# Mutating a minibinder against the flagellar secretion chaperone FliS

Our target was FliS from Gammaproteobacteria: MNSQLAVDSYAQVHRSSAVESASPHKLICMLFDGALERIAQAKGAMEYGNIEMKGGKINSAITIVGGLRESLDPDQGGDIAENLDALYIYIQNILMKAHLENNPEKLDEAAHLLNELRSAWAQIGE

The minibinder started as: MSEFFSSRRGRRERRREKFKKILEEHFGGFGKSPDELAEIIYEQVNKDLRGFRKIKKEFEKDPESSAEVKEELAELLEVLGGSSDALRELLARV

Predicted starting complex, target first:
Amino acid sequence: MNSQLAVDSYAQVHRSSAVESASPHKLICMLFDGALERIAQAKGAMEYGNIEMKGGKINSAITIVGGLRESLDPDQGGDIAENLDALYIYIQNILMKAHLENNPEKLDEAAHLLNELRSAWAQIGE
Amino acid sequence: MSEFFSSRRGRRERRREKFKKILEEHFGGFGKSPDELAEIIYEQVNKDLRGFRKIKKEFEKDPESSAEVKEELAELLEVLGGSSDALRELLARV
């Protein structure tokens, strides 16, 4: 018998509610974390020479950054939204170049920028 | 045809649909539908952006009163608003 199902069901329901505890700022931070995780996985795949996994993880990170771009409304955010969109485009471009050039330093640069943005958003939610 | 309807509103709706697909594909399991998650994230992001605009505007009007802006917020304003020369330089390297 798998006791993990009972523990997961009880603890998840009782602690709750990922729904109740998942503030909107936490959801935003989770998008950044998702992209960062994929970049780390791509870097590992690059180290082991797994080109298919590297490409898949980089594409997933690019897709997540695309979702961050799609949450921007220039009418509401003005110049800040425009600058942030340009920064996201830059990140997507260096992720693409990291794949094409097999360059782990460009993965590190993308991760650094995303981590700075994540940190700033986490501080807003405090 | 009414191509004007595909302007600002149509672009926003297409962006939101792409975002929902990303949420469905990569972040399922939050106990809410992808539609609900996308709307929550969209509204909060843009609420925060409106707040940043107000703070930036107050800072430009009276920098001394904004000297009490929290350090973490000032750093964000420098990255997004105060480092436009650095951002231009980065984009020019494309």
């Amino acid at each position: 018998m798998n006791s993990q199902l009972a523990v997961d069901s009880y603890a998840q329901v009782h602690r709750s509610s990922a729904v109740e505890s998942a503030s909107p700022h936490k959801l935003i931070c989770m998008l950044f974390d998702g992209a960062l995780e994929r970049i780390a996985q791509a870097k590992g795949a690059m180290e082991y020479g797994n080109i298919e996994m590297k490409g898949g993880k980089i594409n997933s990170a690019i897709t997540i950054v695309g979702g961050l771009r799609e949450s921007l409304d220039p009418d509401q955010g003005g110049d800040i939204a425009e600058n942030l969109d340009a920064l996201y485009i830059y990140i997507q471009n260096i992720l693409m170049k990291a794949h094409l050039e097999n360059n782990p330093e460009k993965l590190d640069e993308a991760a650094h920028l995303l981590n700075e943005l994540r940190s700033a958003w986490a501080q807003i939610g405090e | 045809m009414s191509e004007f309807f595909s302007s600002r509103r149509g672009r926003r709706e297409r962006r939101r649909e792409k975002f929902k697909k990303i949420l469905e594909e990569h972040f399922g399991g939050f106990g809410k539908s992808p539609d609900e998650l996308a709307e929550i994230i969209y509204e909060q992001v843009n609420k925060d952006l409106r707040g940043f605009r107000k703070i930036k505007k107050e800072f430009e009007k009276d920098p001394e009163s904004s000297a009490e802006v929290k350090e973490e917020l000032a750093e964000l304003l420098e990255v997004l608003g105060g480092s436009s020369d650095a951002l231009r330089e980065l984009l020019a390297r494309v």

Every structure and effect here was computed, and none has been confirmed by experiment.

## Helices 1 and 2

Our first mutant was Q44I+L49E+L91V: probably a far worse binder, and one with no reliable predicted pose. In the binder's helix 2, Q44 had hydrogen-bonded to target H25 and L49 had rested on target G77 and A81, while in helix 5, L91 had touched target A86. Losing a polar contact or burying a charge could have hurt, but we could not single out one mutation.

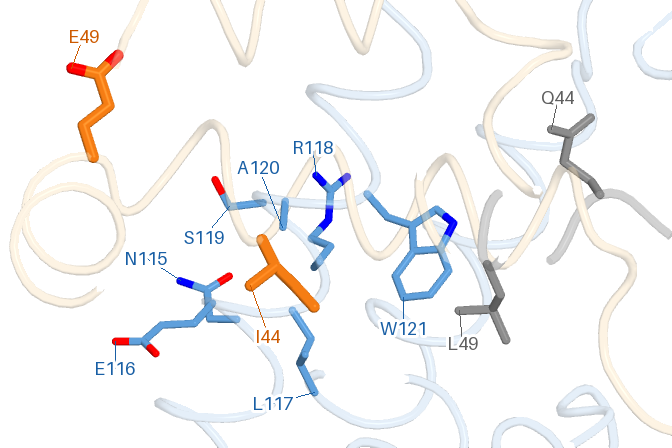
Q44I and L49E laid onto the earlier pose, with old side chains in gray, new ones in orange and target N115 through W121 in blue. The close-ups each come from a single predicted structure, whose polar contacts are dashed; only those that persist from model to model count as bonds in the text.

We returned to the starting design, and with H26E, predicted affinity increased. This histidine in helix 1 had only grazed target R38, whereas glutamate formed a salt bridge with it. That pairing of opposite charges apparently outweighed losses elsewhere, including the hydrogen bond from binder Q44 to target H25. The mutant became the running best.

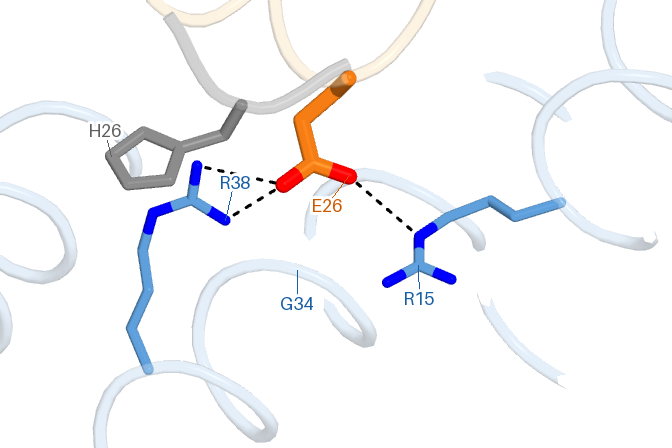
H26E near target G34 and R38, with the old binder laid onto the new pose.

F19I+L23F+R53Q rendered the modelled binder far less sticky, and we left it behind. F19 had covered target L31, I64 and G67, but isoleucine lay against target E70 and S71 instead, and binder R15 lost its salt bridge to that glutamate. F23 did reach target L31, and Q53 hydrogen-bonded to target D79. Perhaps these gains could not replace an aromatic ring on the hydrophobic patch.

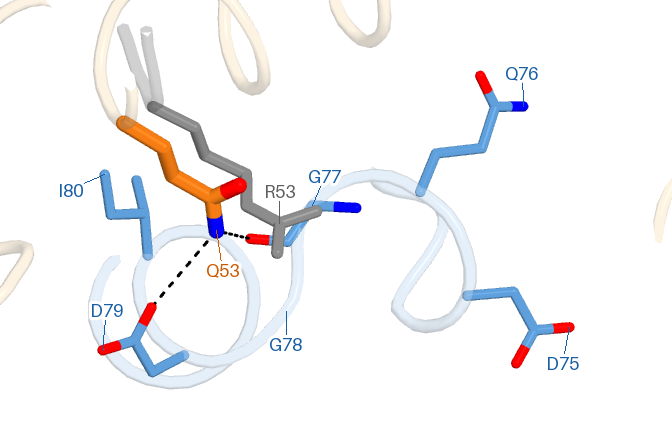
R53Q beside the target stretch from D75 to I80.

With D48N, the binder's predicted hold loosened sharply, and its pose became uncertain. D48, in helix 2, had hydrogen-bonded to target H25 and W121. Asparagine is nearly the same size, but it has no charge and trades an acceptor oxygen for a donor group. The site therefore seemed to need the carboxylate itself, and D48 stayed.

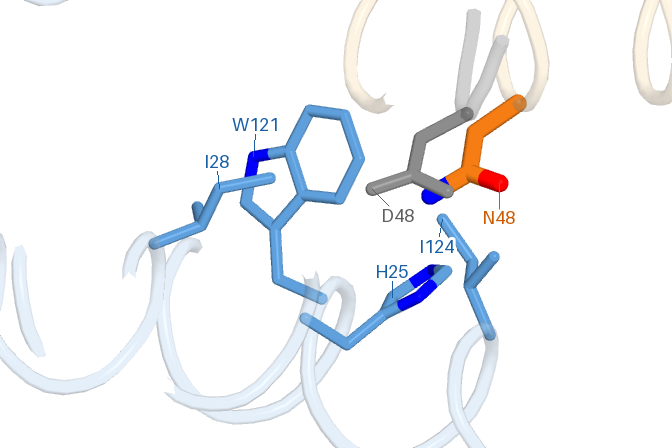
D48N among target H25, I28, W121 and I124.

## Helices 4 and 5, and the edge of helix 1

Next came L73V: probably a neutral change. In helix 4, leucine and valine both sat against target A120, so the shorter side chain seemed able to do the same job. The running best was unchanged.

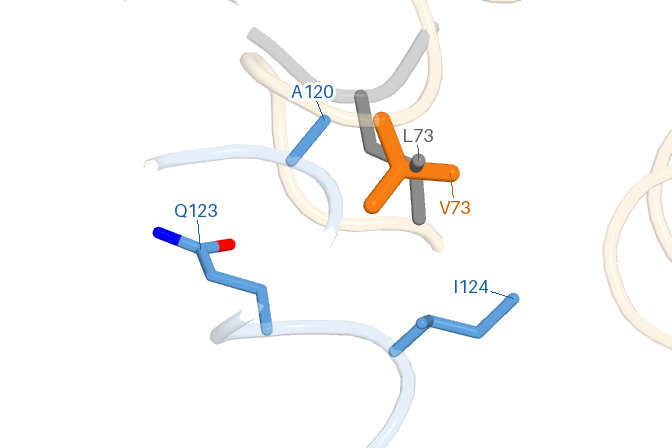
L73V near target A120, Q123 and I124.

In the case of R9A+L90I, expected affinity decreased, and the pair was dropped. Binder position 9 had no lasting target contact with either residue. In helix 5, L90 had leaned on target L113, while isoleucine only brushed target L87 and L113. Looser packing was one possible cause, but an indirect effect of R9A was another.

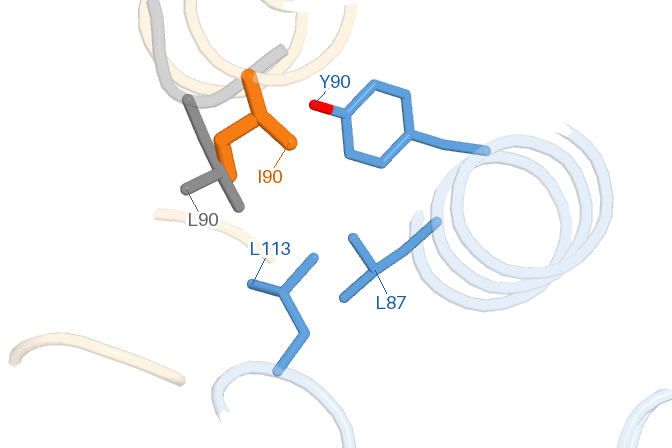
L90I beside target L87, Y90 and L113.

E26M+L73V made the binder stickier in the prediction, and both mutations entered the running best. Methionine gave up the salt bridge and lay against target L31 and R38, while V73 kept the contact with target A120. Because L73V alone had been neutral, E26M probably deserved the credit. An arginine offers a hydrocarbon stem as well as a charge, and a flexible, nonpolar side chain may have profited from both that stem and the nearby leucine.

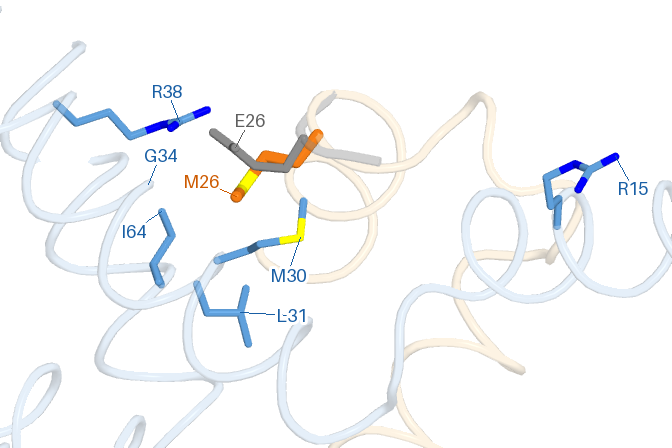
E26M amid target L31, G34, R38 and I64.

With A86R, the computed hold was essentially unchanged. The alanine in helix 5 had no regular partner, and arginine reached target E116 to form a salt bridge. Surface ion pairs often gain little because water already satisfies both charges, which may have been the case here. We kept the alanine.

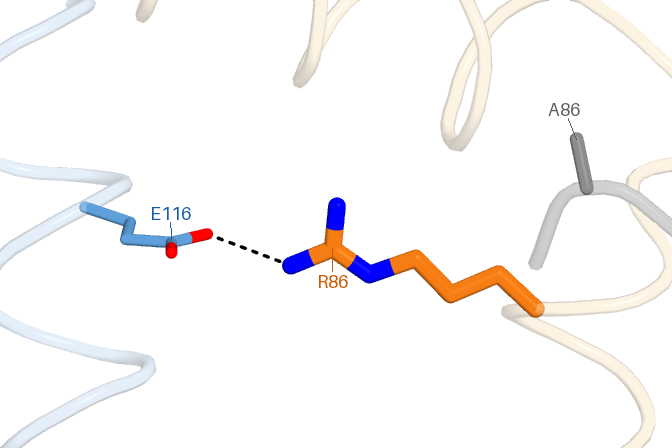
A86R and target E116.

Then we had F30L+L76F: probably a better binder, and the new running best. In helix 4, L76 had touched target L117 and A120, and phenylalanine extended that reach to target I80 and W121. In helix 1, L30 only skimmed target A22 and L27, where F30 had packed. Fuller burial at position 76 was the natural explanation, although neither mutation was tested alone.

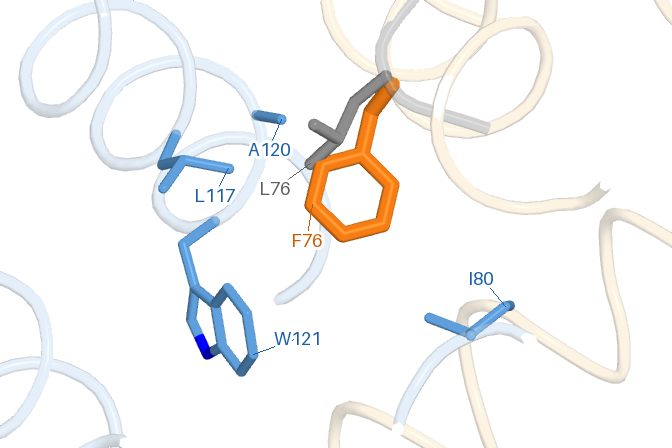
L76F among target I80, L117, A120 and W121.

## Around target L31 and R38, and the binder's tail

For I41F+V94I, predicted affinity fell, so neither was kept. In helix 2, I41 had contacted target L31, and phenylalanine added target I28, L68 and S71. At the binder's tail, valine and isoleucine both met target Y90. However, binder Y42 lost its hydrogen bond to target D73, and binder R53 came away from target I80. The larger ring may have won its contacts by displacing the rest of the helix.

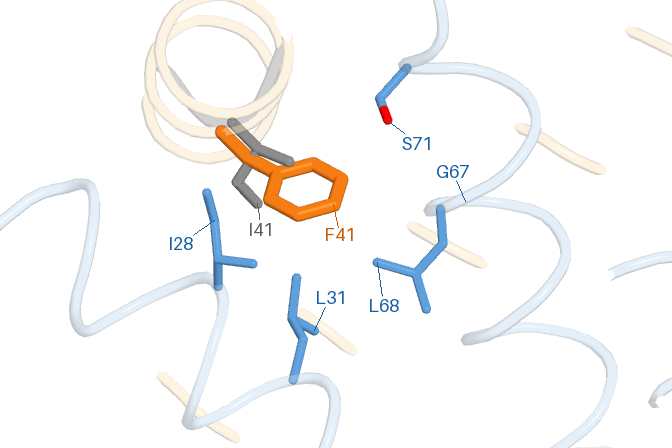
I41F against target I28, L31, L68 and S71.

I22E+L90I+V94N rendered the modelled binder stickier, and all three were carried forward. In helix 1, glutamate preserved isoleucine's packing against target S60, T63 and I64, while adding a salt bridge to target R38 and a hydrogen bond to target S60. L90 had no stable contact by this stage, but I90 met target Y90 and L113, and position 94 shifted from target Y90 to target I94. We could not apportion the gain, and L90I had now appeared in both a losing and a winning combination.

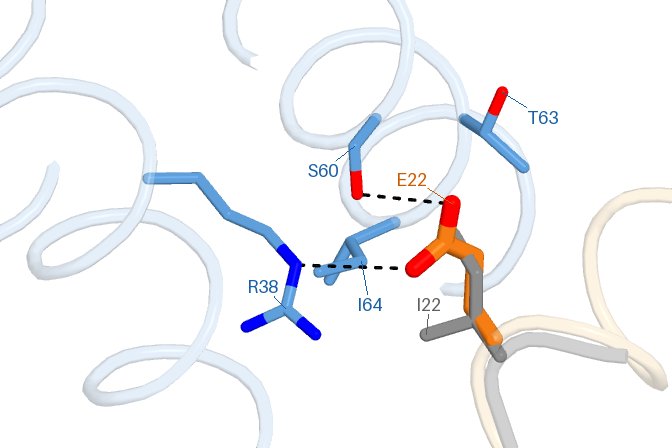
I22E with target R38, S60, T63 and I64.

## Loops and the flanks of the helices

With K32L, the expected grip stayed about the same. Neither lysine nor leucine at this loop position engaged the target consistently, so the added hydrophobic surface presumably had nothing to cover. K32 remained.

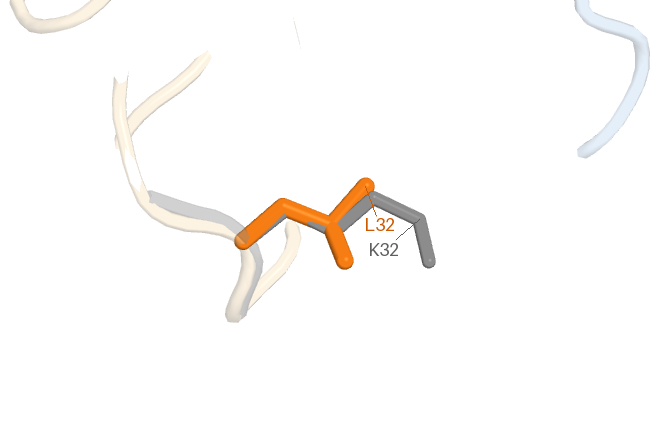
K32L, with no target residue close enough to be drawn.

Next was E72P: probably a worse binder, and not retained. Proline touched target S119 and Q123 just as glutamate had. Farther away, binder L49 lost contact with target W121, and the backbone of binder G82 lost its hydrogen bond to target N83. Proline restricts the backbone and lacks an amide hydrogen, so it may have altered how helix 4 sat.

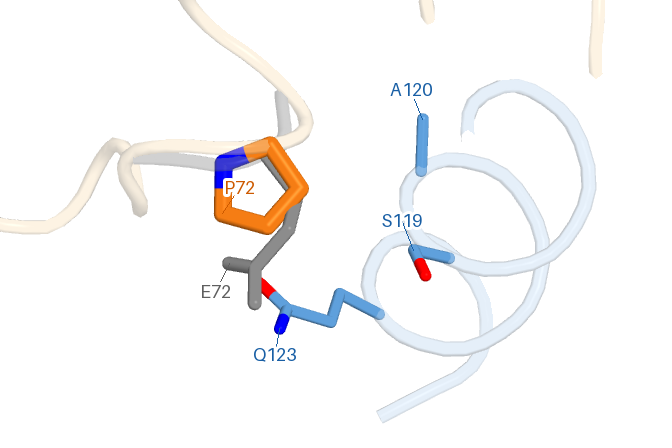
E72P near target S119, A120 and Q123.

In the case of Y42A, predicted affinity stayed roughly put. Alanine still touched target S71 but could not make tyrosine's hydrogen bond to target D73. Both ring and bond thus looked dispensable, which suggested that losing this bond had not by itself explained I41F+V94I. The running best kept Y42.

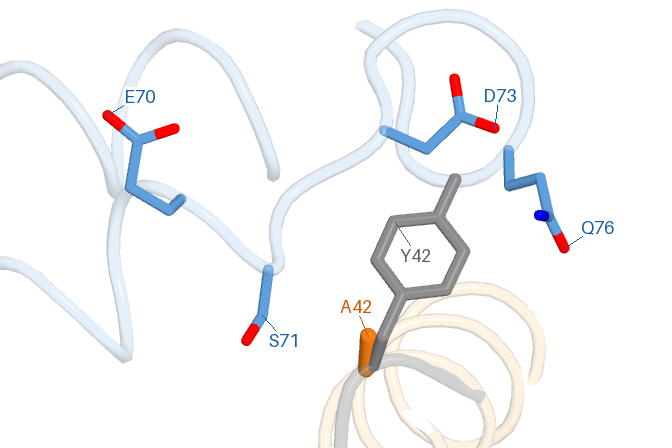
Y42A beside target E70, S71, D73 and Q76.

E43R+E72P+G82S left the binder less sticky in the prediction and was set aside. Position 43 in helix 2 had no persistent contact before or after, and P72 again met target S119 and Q123. The loop's S82 lacked glycine's backbone hydrogen bond to target N83, and binder L80 lost its own bond to that residue. Proline had already been unfavorable alone, so whether serine added harm remained unclear.

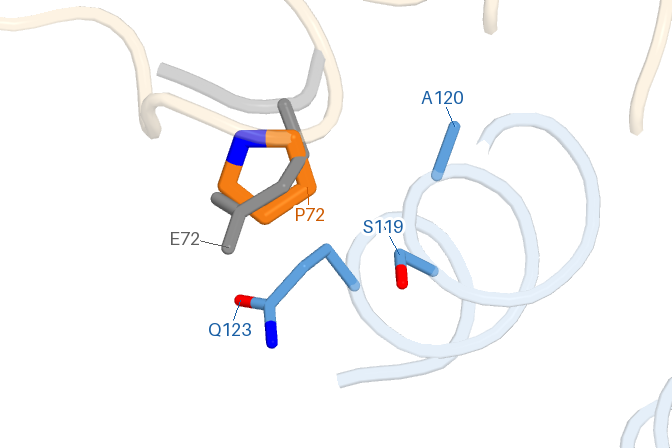
E72P in the triple mutant, with target S119, A120 and Q123.

With K56R+G81S, the modelled hold was much the same, and we adopted neither. In helix 2, arginine turned lysine's glancing contact with target D79 into a salt bridge and also reached target I80. Serine in helix 4, like glycine, hardly met the target. Binder R53 meanwhile left target I80, so one arginine may partly have replaced the other.

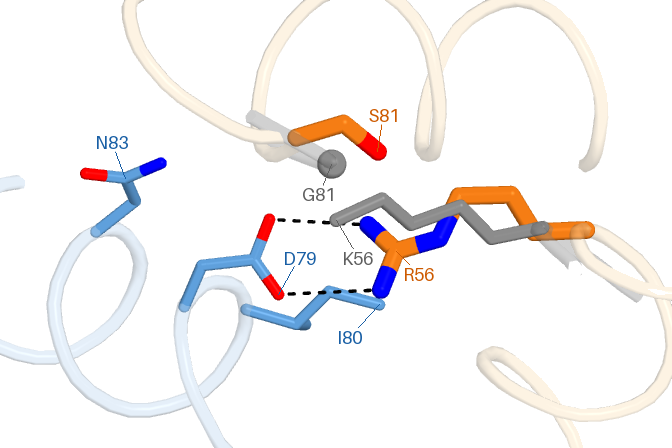
G81S and K56R around target D79, I80 and N83.

Then came E22V+K70P+N94Q: probably a neutral change, leaving the running best in place. Valine retained the contacts with target T63 and I64 but lost glutamate's bonds to target R38 and S60. In the loop, P70 touched target Q123 as lysine had, while Q94 left target I94 and grazed target K97. The contacts did not explain why these losses cost so little, and they cautioned us against crediting the earlier gain to the E22 salt bridge alone.

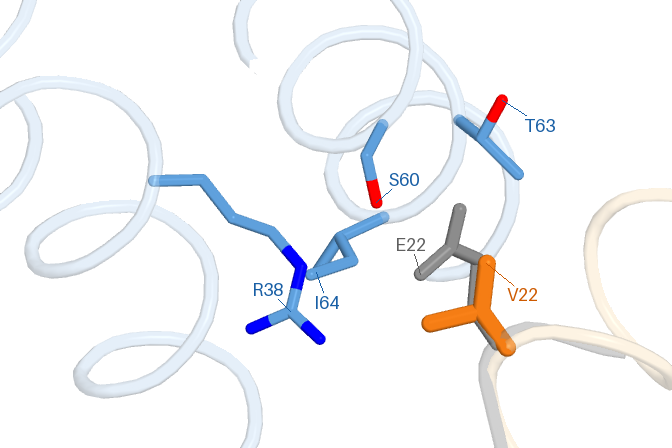
E22V with target R38, S60, T63 and I64.

## The whole interface

The overall best carried I22E+H26M+F30L+L73V+L76F+L90I+V94N and was predicted to bind far better than the starting design.

Its sequence was: MSEFFSSRRGRRERRREKFKKELEEMFGGLGKSPDELAEIIYEQVNKDLRGFRKIKKEFEKDPESSAEVKEEVAEFLEVLGGSSDALREILARN

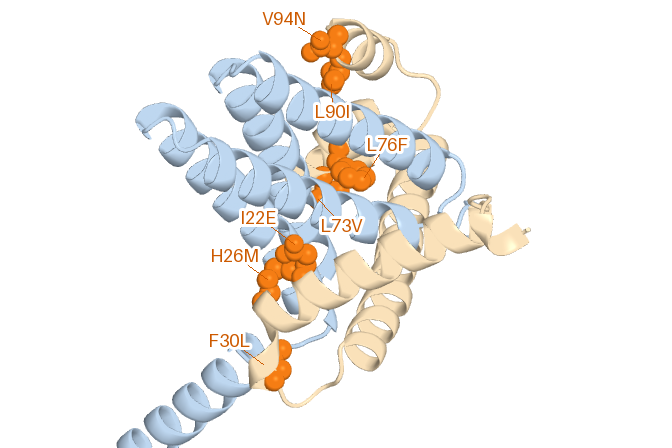
The final complex, with the target in pale blue, the binder in pale orange and side chains that differ from the start as orange spheres.

So what did FliS want from a binder? The predictions favored nonpolar side chains on two patches: binder F19 and M26 over target L31 and I64, and the aromatic F76 among target I80, L117, A120 and W121. The evidence for both phenylalanines came from combined mutations. The clearest single preference was for the carboxylate of binder D48 beside target W121. Position 22 consistently covered target T63 and I64, with glutamate or valine acceptable in the combinations tried.

The predictions disfavored asparagine at binder position 48 and proline at 72, along with combinations that shrank F19, enlarged I41, or replaced Q44 while putting a charge at 49. Extra salt bridges to target D79 or E116 brought no clear predicted benefit.